Student: The target is an Asp23 family protein from Corynebacterium: MATLSLDTAQELVESVQAVPGVHSMHAGRFGEVALLYPKQRVQGVRFLSSRESAFEVDIVASFDAGNLYELANQVRELATSALSKEDIDLPVRVVIADIAAEDER

The starting nanobody, numbered sequentially along its chain, is: QVQLQESGGGLVQAGGSLRLSCKASGITFPFDVETWYRQAPGKERELVALILLSGVTRTVDSVKGRFTISRDNVQNTVYLEMNNLKPEDTAVYYCNAGNFDYQLNYWGQGTQVTVSS

Modelled complex:
């Protein structure tokens, strides 16, 4: 099973949240979207091992986010780069799970 | 092949109502997001409302309370209910739908909405 170092996972999430149009990471409907480490978790990312292996990134888009397809692509590129630094070659799935309300920016 | 077709546009008096439809054909899986945009002459295309696969919706402030987006998954149709129309709502309205995984999205050809004072 592929693994991602804590440092790389934290850097990825920080980079994703810095993308204009990303409000926050999303934990999934039940909090299931996370990478778990001995004393902490990194929310919004996980490995999938179902029918096809993949790396998933879940986000909440800003209410004023522009083109959501371009947003998803920017996030995918960041995750792909992070995986490549640790020699992981998996497709990346981006999920825009929610849209922030206007006053939540 | 996937096609989106808008309908329901037309000429209406200020204060009136219209219901736009966007029917999708040629699809074998649901879209991640479906969006209405509009473009007035000489202006940039702007987002009006969207609906995510989850059912989460968003409308921009200028139409909030007046416009409602909804989806009929049986008919593969997205609606934009437009009430209390104003002359500034005059534009060509476009629907867009797609999936994030493949950067694959589709546009309709647009339907004209004209609101007279």
């Amino acid at each position: 099973m592929a693994t991602l170092s804590l440092d790389t996972a934290q850097e990825l999430v920080e980079s994703v949240q810095a993308v204009p149009g990303v409000h926050s990471m999303h934990a999934g409907r039940f909090g299931e979207v996370a990478l778990l480490y001995p004393k902490q978790r990194v929310q919004g990312v996980r490995f999938l091992s179902s029918r096809e292996s993949a790396f998933e990134v879940d986000i909440v888009a800003s209410f004023d986010a522009g083109n959501l397809y371009e947003l998803a692509n920017q996030v995918r590129e960041l995750a792909t780069s992070a995986l490549s630094k640790e020699d992981i070659d998996l497709p990346v799935r981006v999920v825009i799970a929610d849209i922030a309300a206007e006053d939540e920016r | 092949q996937v096609q989106l077709q808008e309908s329901g546009g037309g000429l209406v008096q200020a204060g009136g109502s219209l219901r736009l439809s966007c029917k999708a054909s040629g699809i074998t899986f649901p879209f991640d997001v479906e969006t209405w945009y509009r473009q007035a002459p000489g202006k940039e295309r702007e987002l009006v409302a969207l609906i995510l696969l989850s059912g989460v919706t968003r409308t921009v402030d200028s139409v909030k309370g007046r416009f409602t987006i909804s989806r009929d998954n049986v008919q593969n149709t997205v609606y934009l209910e437009m009430n209390n129309l104003k002359p500034e709502d005059t534009a060509v309205y476009y629907c867009n739908a797609g999936n994030f995984d493949y950067q694959l999205n589709y546009w309709g050809q647009g339907t004209q909405v004209t609101v007279s004072s």

Tutor: Every structure and binding outcome here is a computer prediction, not a measurement.

Student: What happens with L52V and F100V in the binder?

Tutor: That mutant scores far below the starting design, which remains the lead. The binder's Leu52 rests against target Asp98 and Ile99, while its Phe100 lies against target Leu68, Tyr69, Ala72 and Ile96. Two shorter side chains may leave these surfaces uncovered, but no reliable pose emerges to show it.

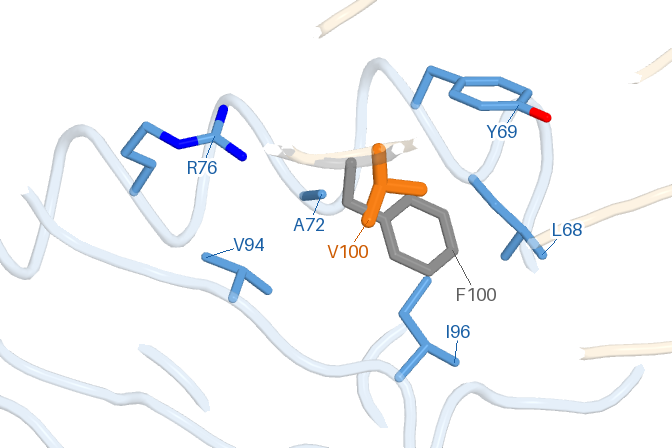
F100V is shown with the old side chain gray, the new one orange, and target residues including Leu68, Tyr69 and Ile96 blue. Here and below, any dashes link polar atoms that lie close in one sampled model; the discussion ignores those that don't recur across predictions.

Student: And S54N, in CDR2?

Tutor: It scores above the start and becomes the current lead. Serine only grazes the target's Ala97, whereas the longer asparagine hydrogen-bonds to its backbone. That may help, though one comparison cannot establish that the bond is responsible.

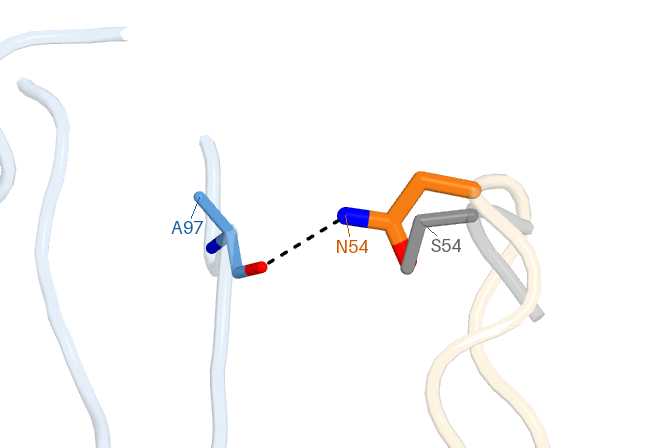
S54N is shown beside target Ala97.

Student: What does F100Q do in CDR3?

Tutor: It scores far below the current lead. Phenylalanine covers a largely nonpolar patch, and its backbone hydrogen-bonds to target Arg76. With glutamine, the binder cannot be placed with confidence. A polar amide is probably a poor substitute for the ring.

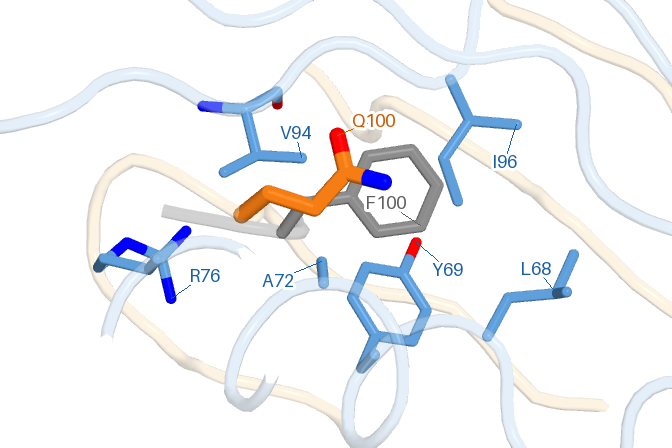
F100Q is shown with target Leu68, Tyr69, Ala72, Arg76 and Ile96.

Student: How about V33F, in CDR1?

Tutor: This one scores far below the lead. Either residue touches target Tyr69, but that tyrosine now loses its hydrogen bonds to binder Asn96 and Gly98 and its packing with binder Phe100. The added bulk seems to disturb the neighbors.

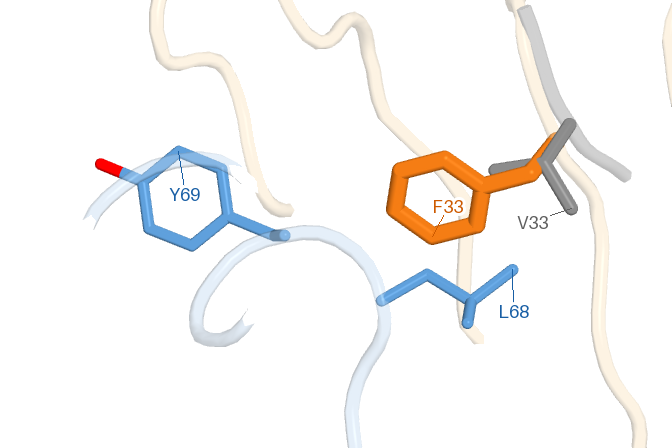
V33F is shown near target Leu68 and Tyr69.

Student: What about F100M?

Tutor: Methionine scores below the lead, although it reaches the same target residues. Elsewhere, binder Val33 gains contacts, binder Asn96 switches its hydrogen bond from target Tyr69 to Asn67, and binder Gln103 stops packing against target Asn73. A flexible chain may fill the patch less snugly than a flat ring.

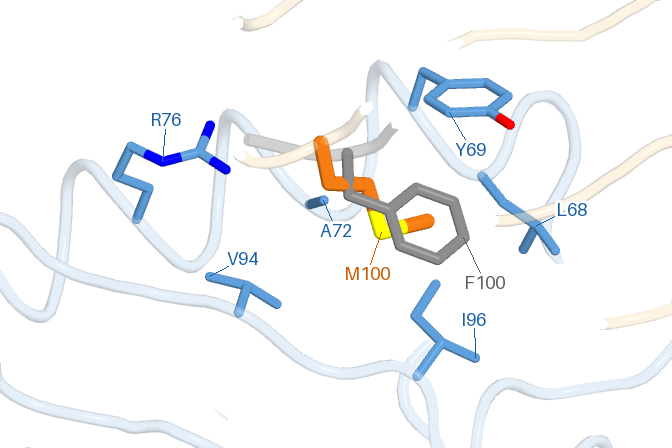
F100M is shown among target Leu68, Tyr69, Ala72 and Ile96.

Student: And A97V with G98A, both in CDR3?

Tutor: Together they score above the lead, and both are carried forward. The binder's Ala98 packs against target Tyr69, replacing glycine's backbone hydrogen bond, while its Val97 has no lasting target contact where alanine brushed that tyrosine. Binder Val33 and Leu50 gain target Leu68, and binder Leu52 gains target Ile96, though some contacts go, including binder Asn96's bond to the tyrosine. Better nonpolar packing may outweigh the losses, but neither change can be credited alone.

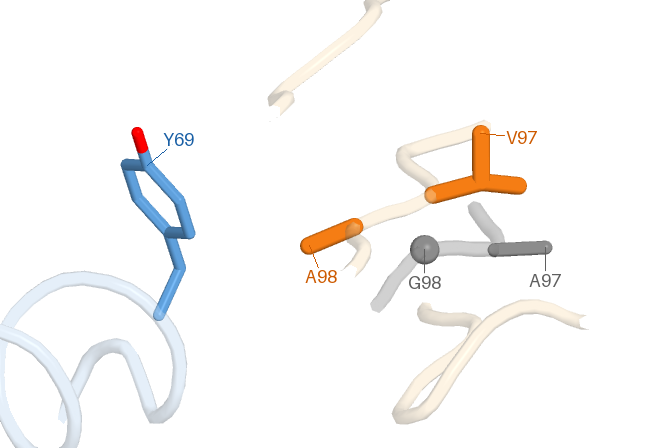
A97V and G98A are shown with target Tyr69.

Student: How do L50K and D101N fare?

Tutor: They score below the new lead. In CDR2, Lys50 keeps leucine's contacts with target Leu68 and Ile99 and adds hydrogen bonds to the target backbone at Ala65 and Gly66. In CDR3, Asn101 touches target Arg93 but lacks aspartate's salt bridge. The cost could come from losing that pairing, partly burying a lysine, or both.

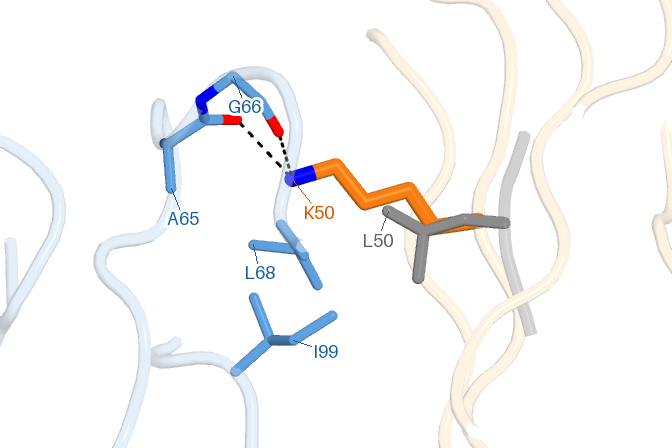
L50K is shown with target Ala65, Gly66, Leu68 and Ile99.

Student: What about R58H with F100V?

Tutor: The pair scores far below the lead. In CDR2, His58 still touches target Phe63 and Ile99, but loses arginine's hydrogen bonds to the target backbone at Phe63 and Ala65. Binder Val100 keeps its backbone bond, yet packs against only target Ala72. Both replacements seem to lack the reach of the originals.

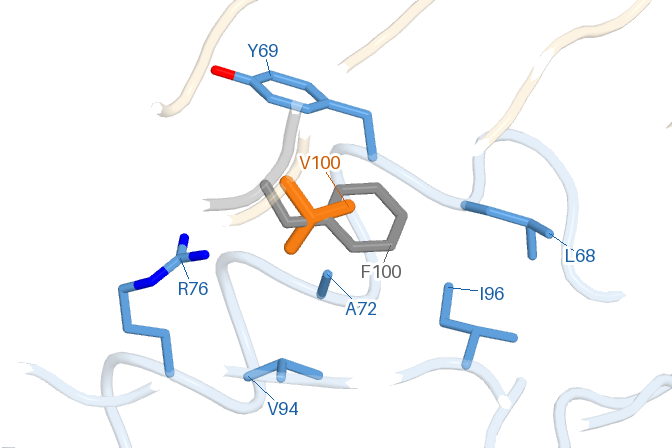
F100V is shown with target Leu68, Tyr69, Ala72 and Arg76.

Student: And N54G?

Tutor: It scores about level with the lead, so Asn54 stays in the binder. Glycine gives up the hydrogen bond to target Ala97 at no evident cost. That bond therefore looks dispensable, and the contacts don't fully explain the earlier gain over serine.

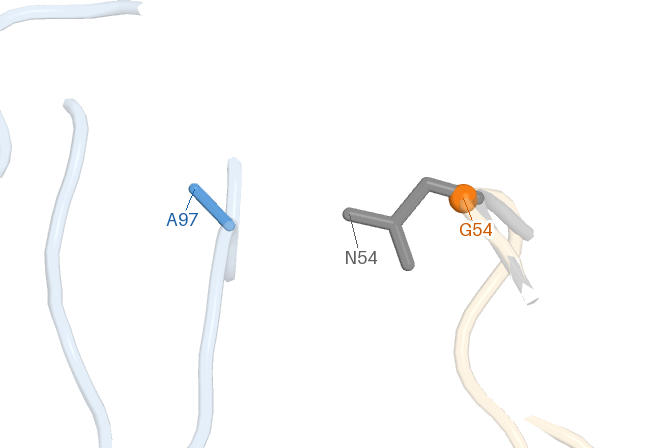
N54G is shown next to target Ala97.

Student: What does F100W do?

Tutor: Tryptophan scores below the lead. It keeps phenylalanine's contacts and adds packing and a hydrogen bond at target Val94, while binder Val33 loses target Leu68. The larger ring may strain the surrounding fit, so extra contacts need not mean a better design.

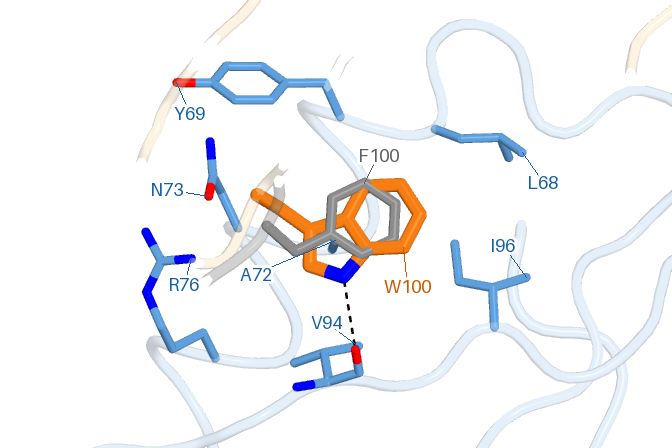
F100W is shown among target Leu68, Tyr69, Val94 and Ile96.

Student: How about L104A and N105E, in CDR3?

Tutor: This mutant scores above the lead and replaces it. Binder position 104 only skims target Tyr69, before and after. Binder Glu105 keeps asparagine's packing against that tyrosine and adds a hydrogen bond to target Asn67. A longer side chain accepting a bond from that amide is a plausible benefit, though the alanine may contribute too.

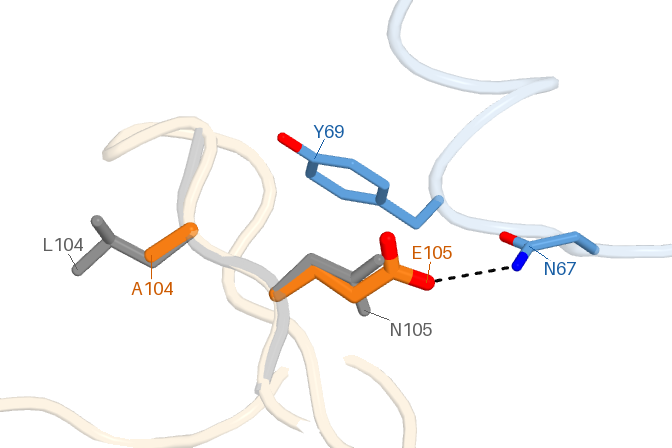
L104A and N105E are shown with target Asn67 and Tyr69.

Student: What happens with L52Y and N54Y?

Tutor: They score far below the current lead. Binder Tyr52 still touches target Ile96 and Ile99 and bonds to the former's backbone, while binder Tyr54 loses the bond to target Ala97. Nearby, binder Val56 leaves target Ile99, and binder Arg58 swaps a backbone partner, target Phe63 for Ile99. Two large rings may crowd CDR2.

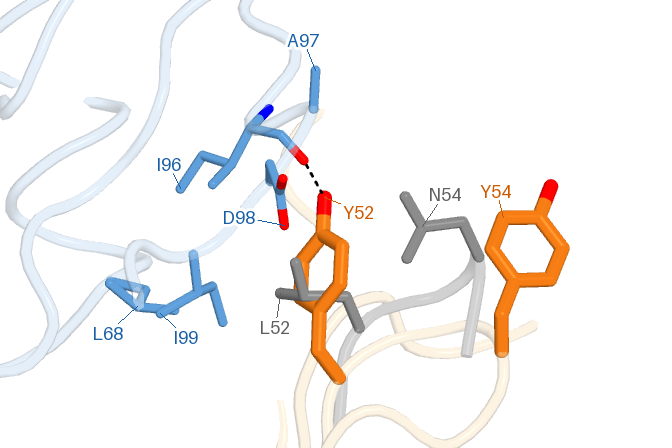
L52Y and N54Y are shown with target Ile96, Ala97 and Ile99.

Student: And L50Y with E105L?

Tutor: That combination scores below the lead. Binder Tyr50 meets target Leu68 and Ile99, as leucine does. Binder Leu105 stays against target Tyr69 but cannot hydrogen-bond to target Asn67, which also loses its bond to Tyr37 in the binder's framework. Leaving that amide without these partners may hurt, as may the bulkier Tyr50.

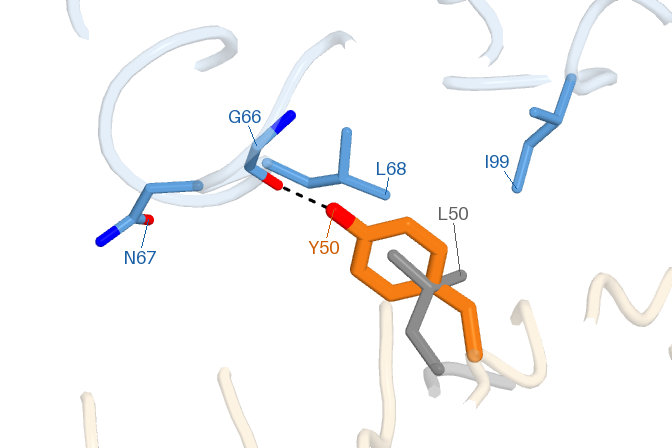
L50Y is shown near target Asn67, Leu68 and Ile99.

Student: What about F100L with D101N?

Tutor: It scores below the lead. Binder Leu100 keeps most of the ring's contacts but misses target Leu68. Binder Asn101 trades the salt bridge with target Arg93 for a hydrogen bond to the target's Val94 backbone. A new salt bridge between binder Lys64 and target Glu102 apparently doesn't compensate.

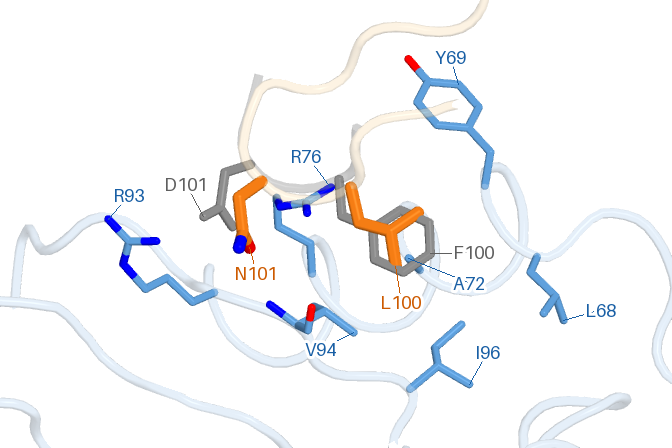
F100L and D101N are shown with target Leu68, Arg93 and Val94.

Student: And F100L by itself?

Tutor: Alone, it also scores below the lead. Leucine again misses target Leu68, so this change is costly even with binder Asp101 present. Being hydrophobic seems insufficient here without the matching shape.

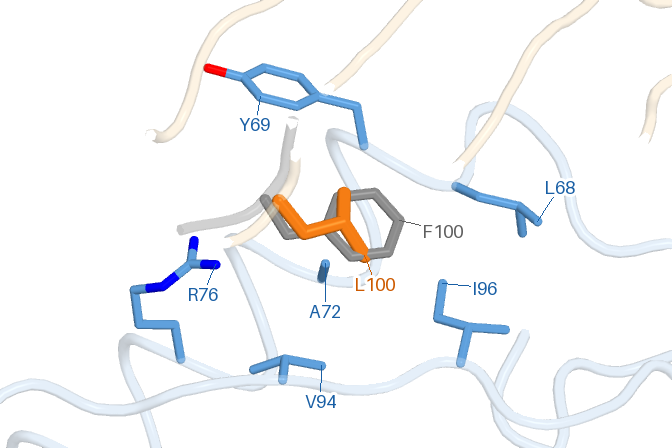
F100L is shown among target Leu68, Tyr69, Ala72 and Ile96.

Student: How does L52P fare?

Tutor: Proline scores far below the lead. Where leucine lies against target Ile96 and Ile99, it hardly reaches the former. The binder shifts, making new framework contacts with target Leu68 but losing hydrogen bonds from its Tyr37 to target Asn67 and from its Asn54 to target Ala97. Proline's short reach and constrained backbone could both be responsible.

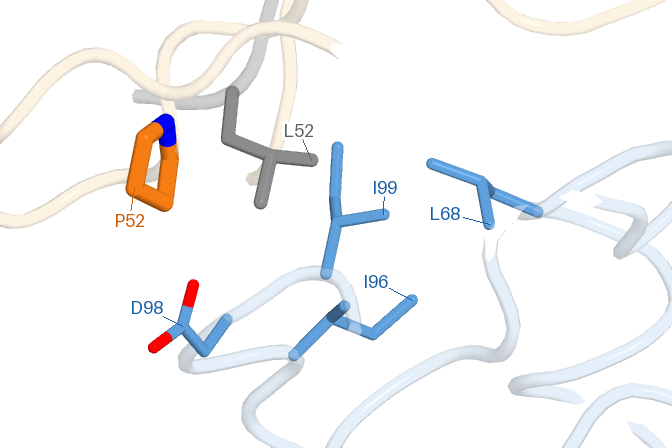
L52P is shown with target Leu68, Ile96, Asp98 and Ile99.

Student: What about R58Y and N99H?

Tutor: They score roughly even with the lead and are not kept. Binder Tyr58 lies against target Phe63 and Ile99, without arginine's hydrogen bonds or its contact with target Asp64. In CDR3, position 99 only brushes target Tyr69 either way. A large ring may be able to stand in for arginine, though the pairing leaves that uncertain.

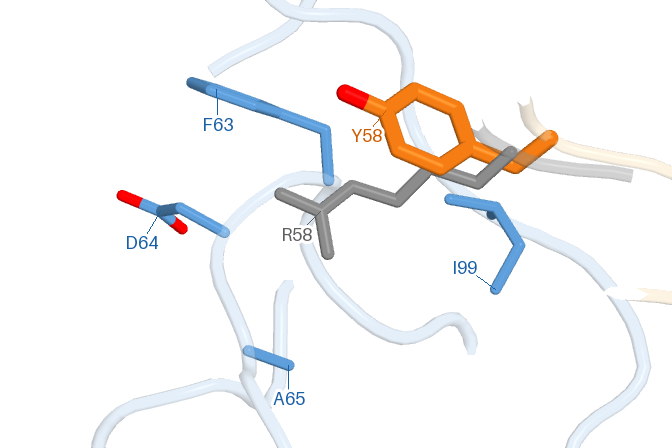
R58Y is shown with target Phe63, Asp64, Ala65 and Ile99.

Student: And L52N with N54E?

Tutor: These score far below the lead. Binder Asn52 bonds to the target's Ile96 backbone but gives up leucine's packing, binder Glu54 loses hold of target Ala97, and the binder settles differently. A polar bond seems a poor exchange for covering two isoleucines, although the glutamate may share the blame.

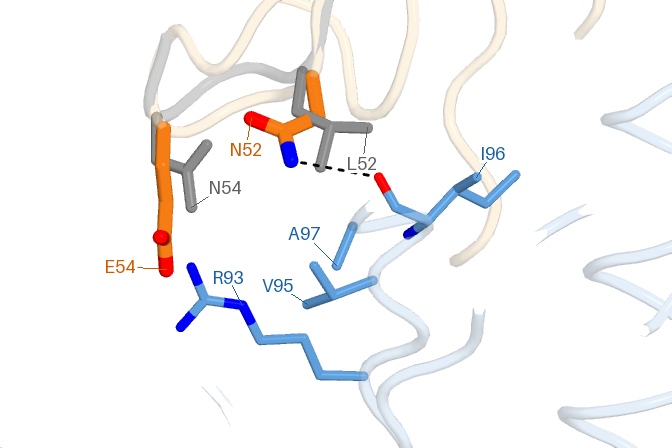
L52N and N54E are shown near target Arg93, Ile96 and Ala97, with the old binder laid onto the new pose.

Student: What do V33L and F100W do together?

Tutor: The mutant scores far below the lead. Binder Leu33 presses against target Leu68 and Tyr69, where valine in this lead only grazes Leu68. Binder Trp100 again gains target Val94 but now loses the backbone bond to target Arg76, and binder Glu105 loses its bond to target Asn67. Two enlargements probably overfill the same region.

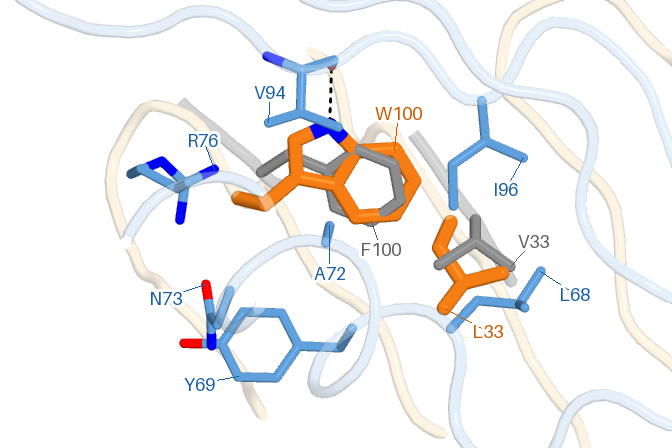
V33L and F100W are shown with target Leu68, Tyr69, Arg76 and Val94.

Student: Which design is best overall?

Tutor: The one carrying S54N, A97V, G98A, L104A and N105E. It scores far above the start, and its interface is predicted with confidence.

Its sequence is: QVQLQESGGGLVQAGGSLRLSCKASGITFPFDVETWYRQAPGKERELVALILLNGVTRTVDSVKGRFTISRDNVQNTVYLEMNNLKPEDTAVYYCNVANFDYQAEYWGQGTQVTVSS

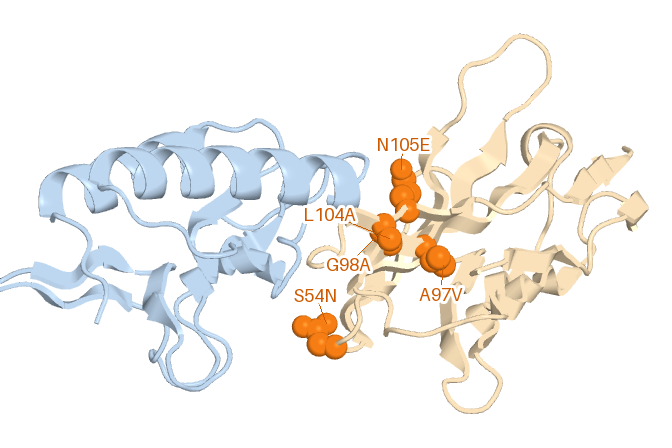
The whole final complex is shown with the target pale blue, the binder pale orange, and side chains that differ from the start as orange spheres.

Student: So what does this target want from a binder?

Tutor: The predictions favor closely fitted nonpolar contact. Binder Phe100 covers target Leu68, Tyr69, Ala72 and Ile96, and scores above every replacement tried. The binder's Leu50, Leu52 and Val56 gather around target Ile99, and compact residues at binder positions 33 and 98, valine and alanine, suit the space by target Leu68 and Tyr69.

Around that core, the favored design pairs binder Asp101 with target Arg93, and binder Glu105 and Tyr37 with target Asn67. Binder Arg58 lies against target Phe63, where tyrosine may also serve. None of these is tested by a single change, so they are less certain. Binder position 54 accepts asparagine or glycine.

The predictions argue against extra bulk at binder position 33, proline at 52, and smaller, larger or polar replacements for Phe100. Paired changes also caution against tyrosine or asparagine at 52. Above all, they favor preserving the nonpolar fit over adding hydrogen bonds at its expense.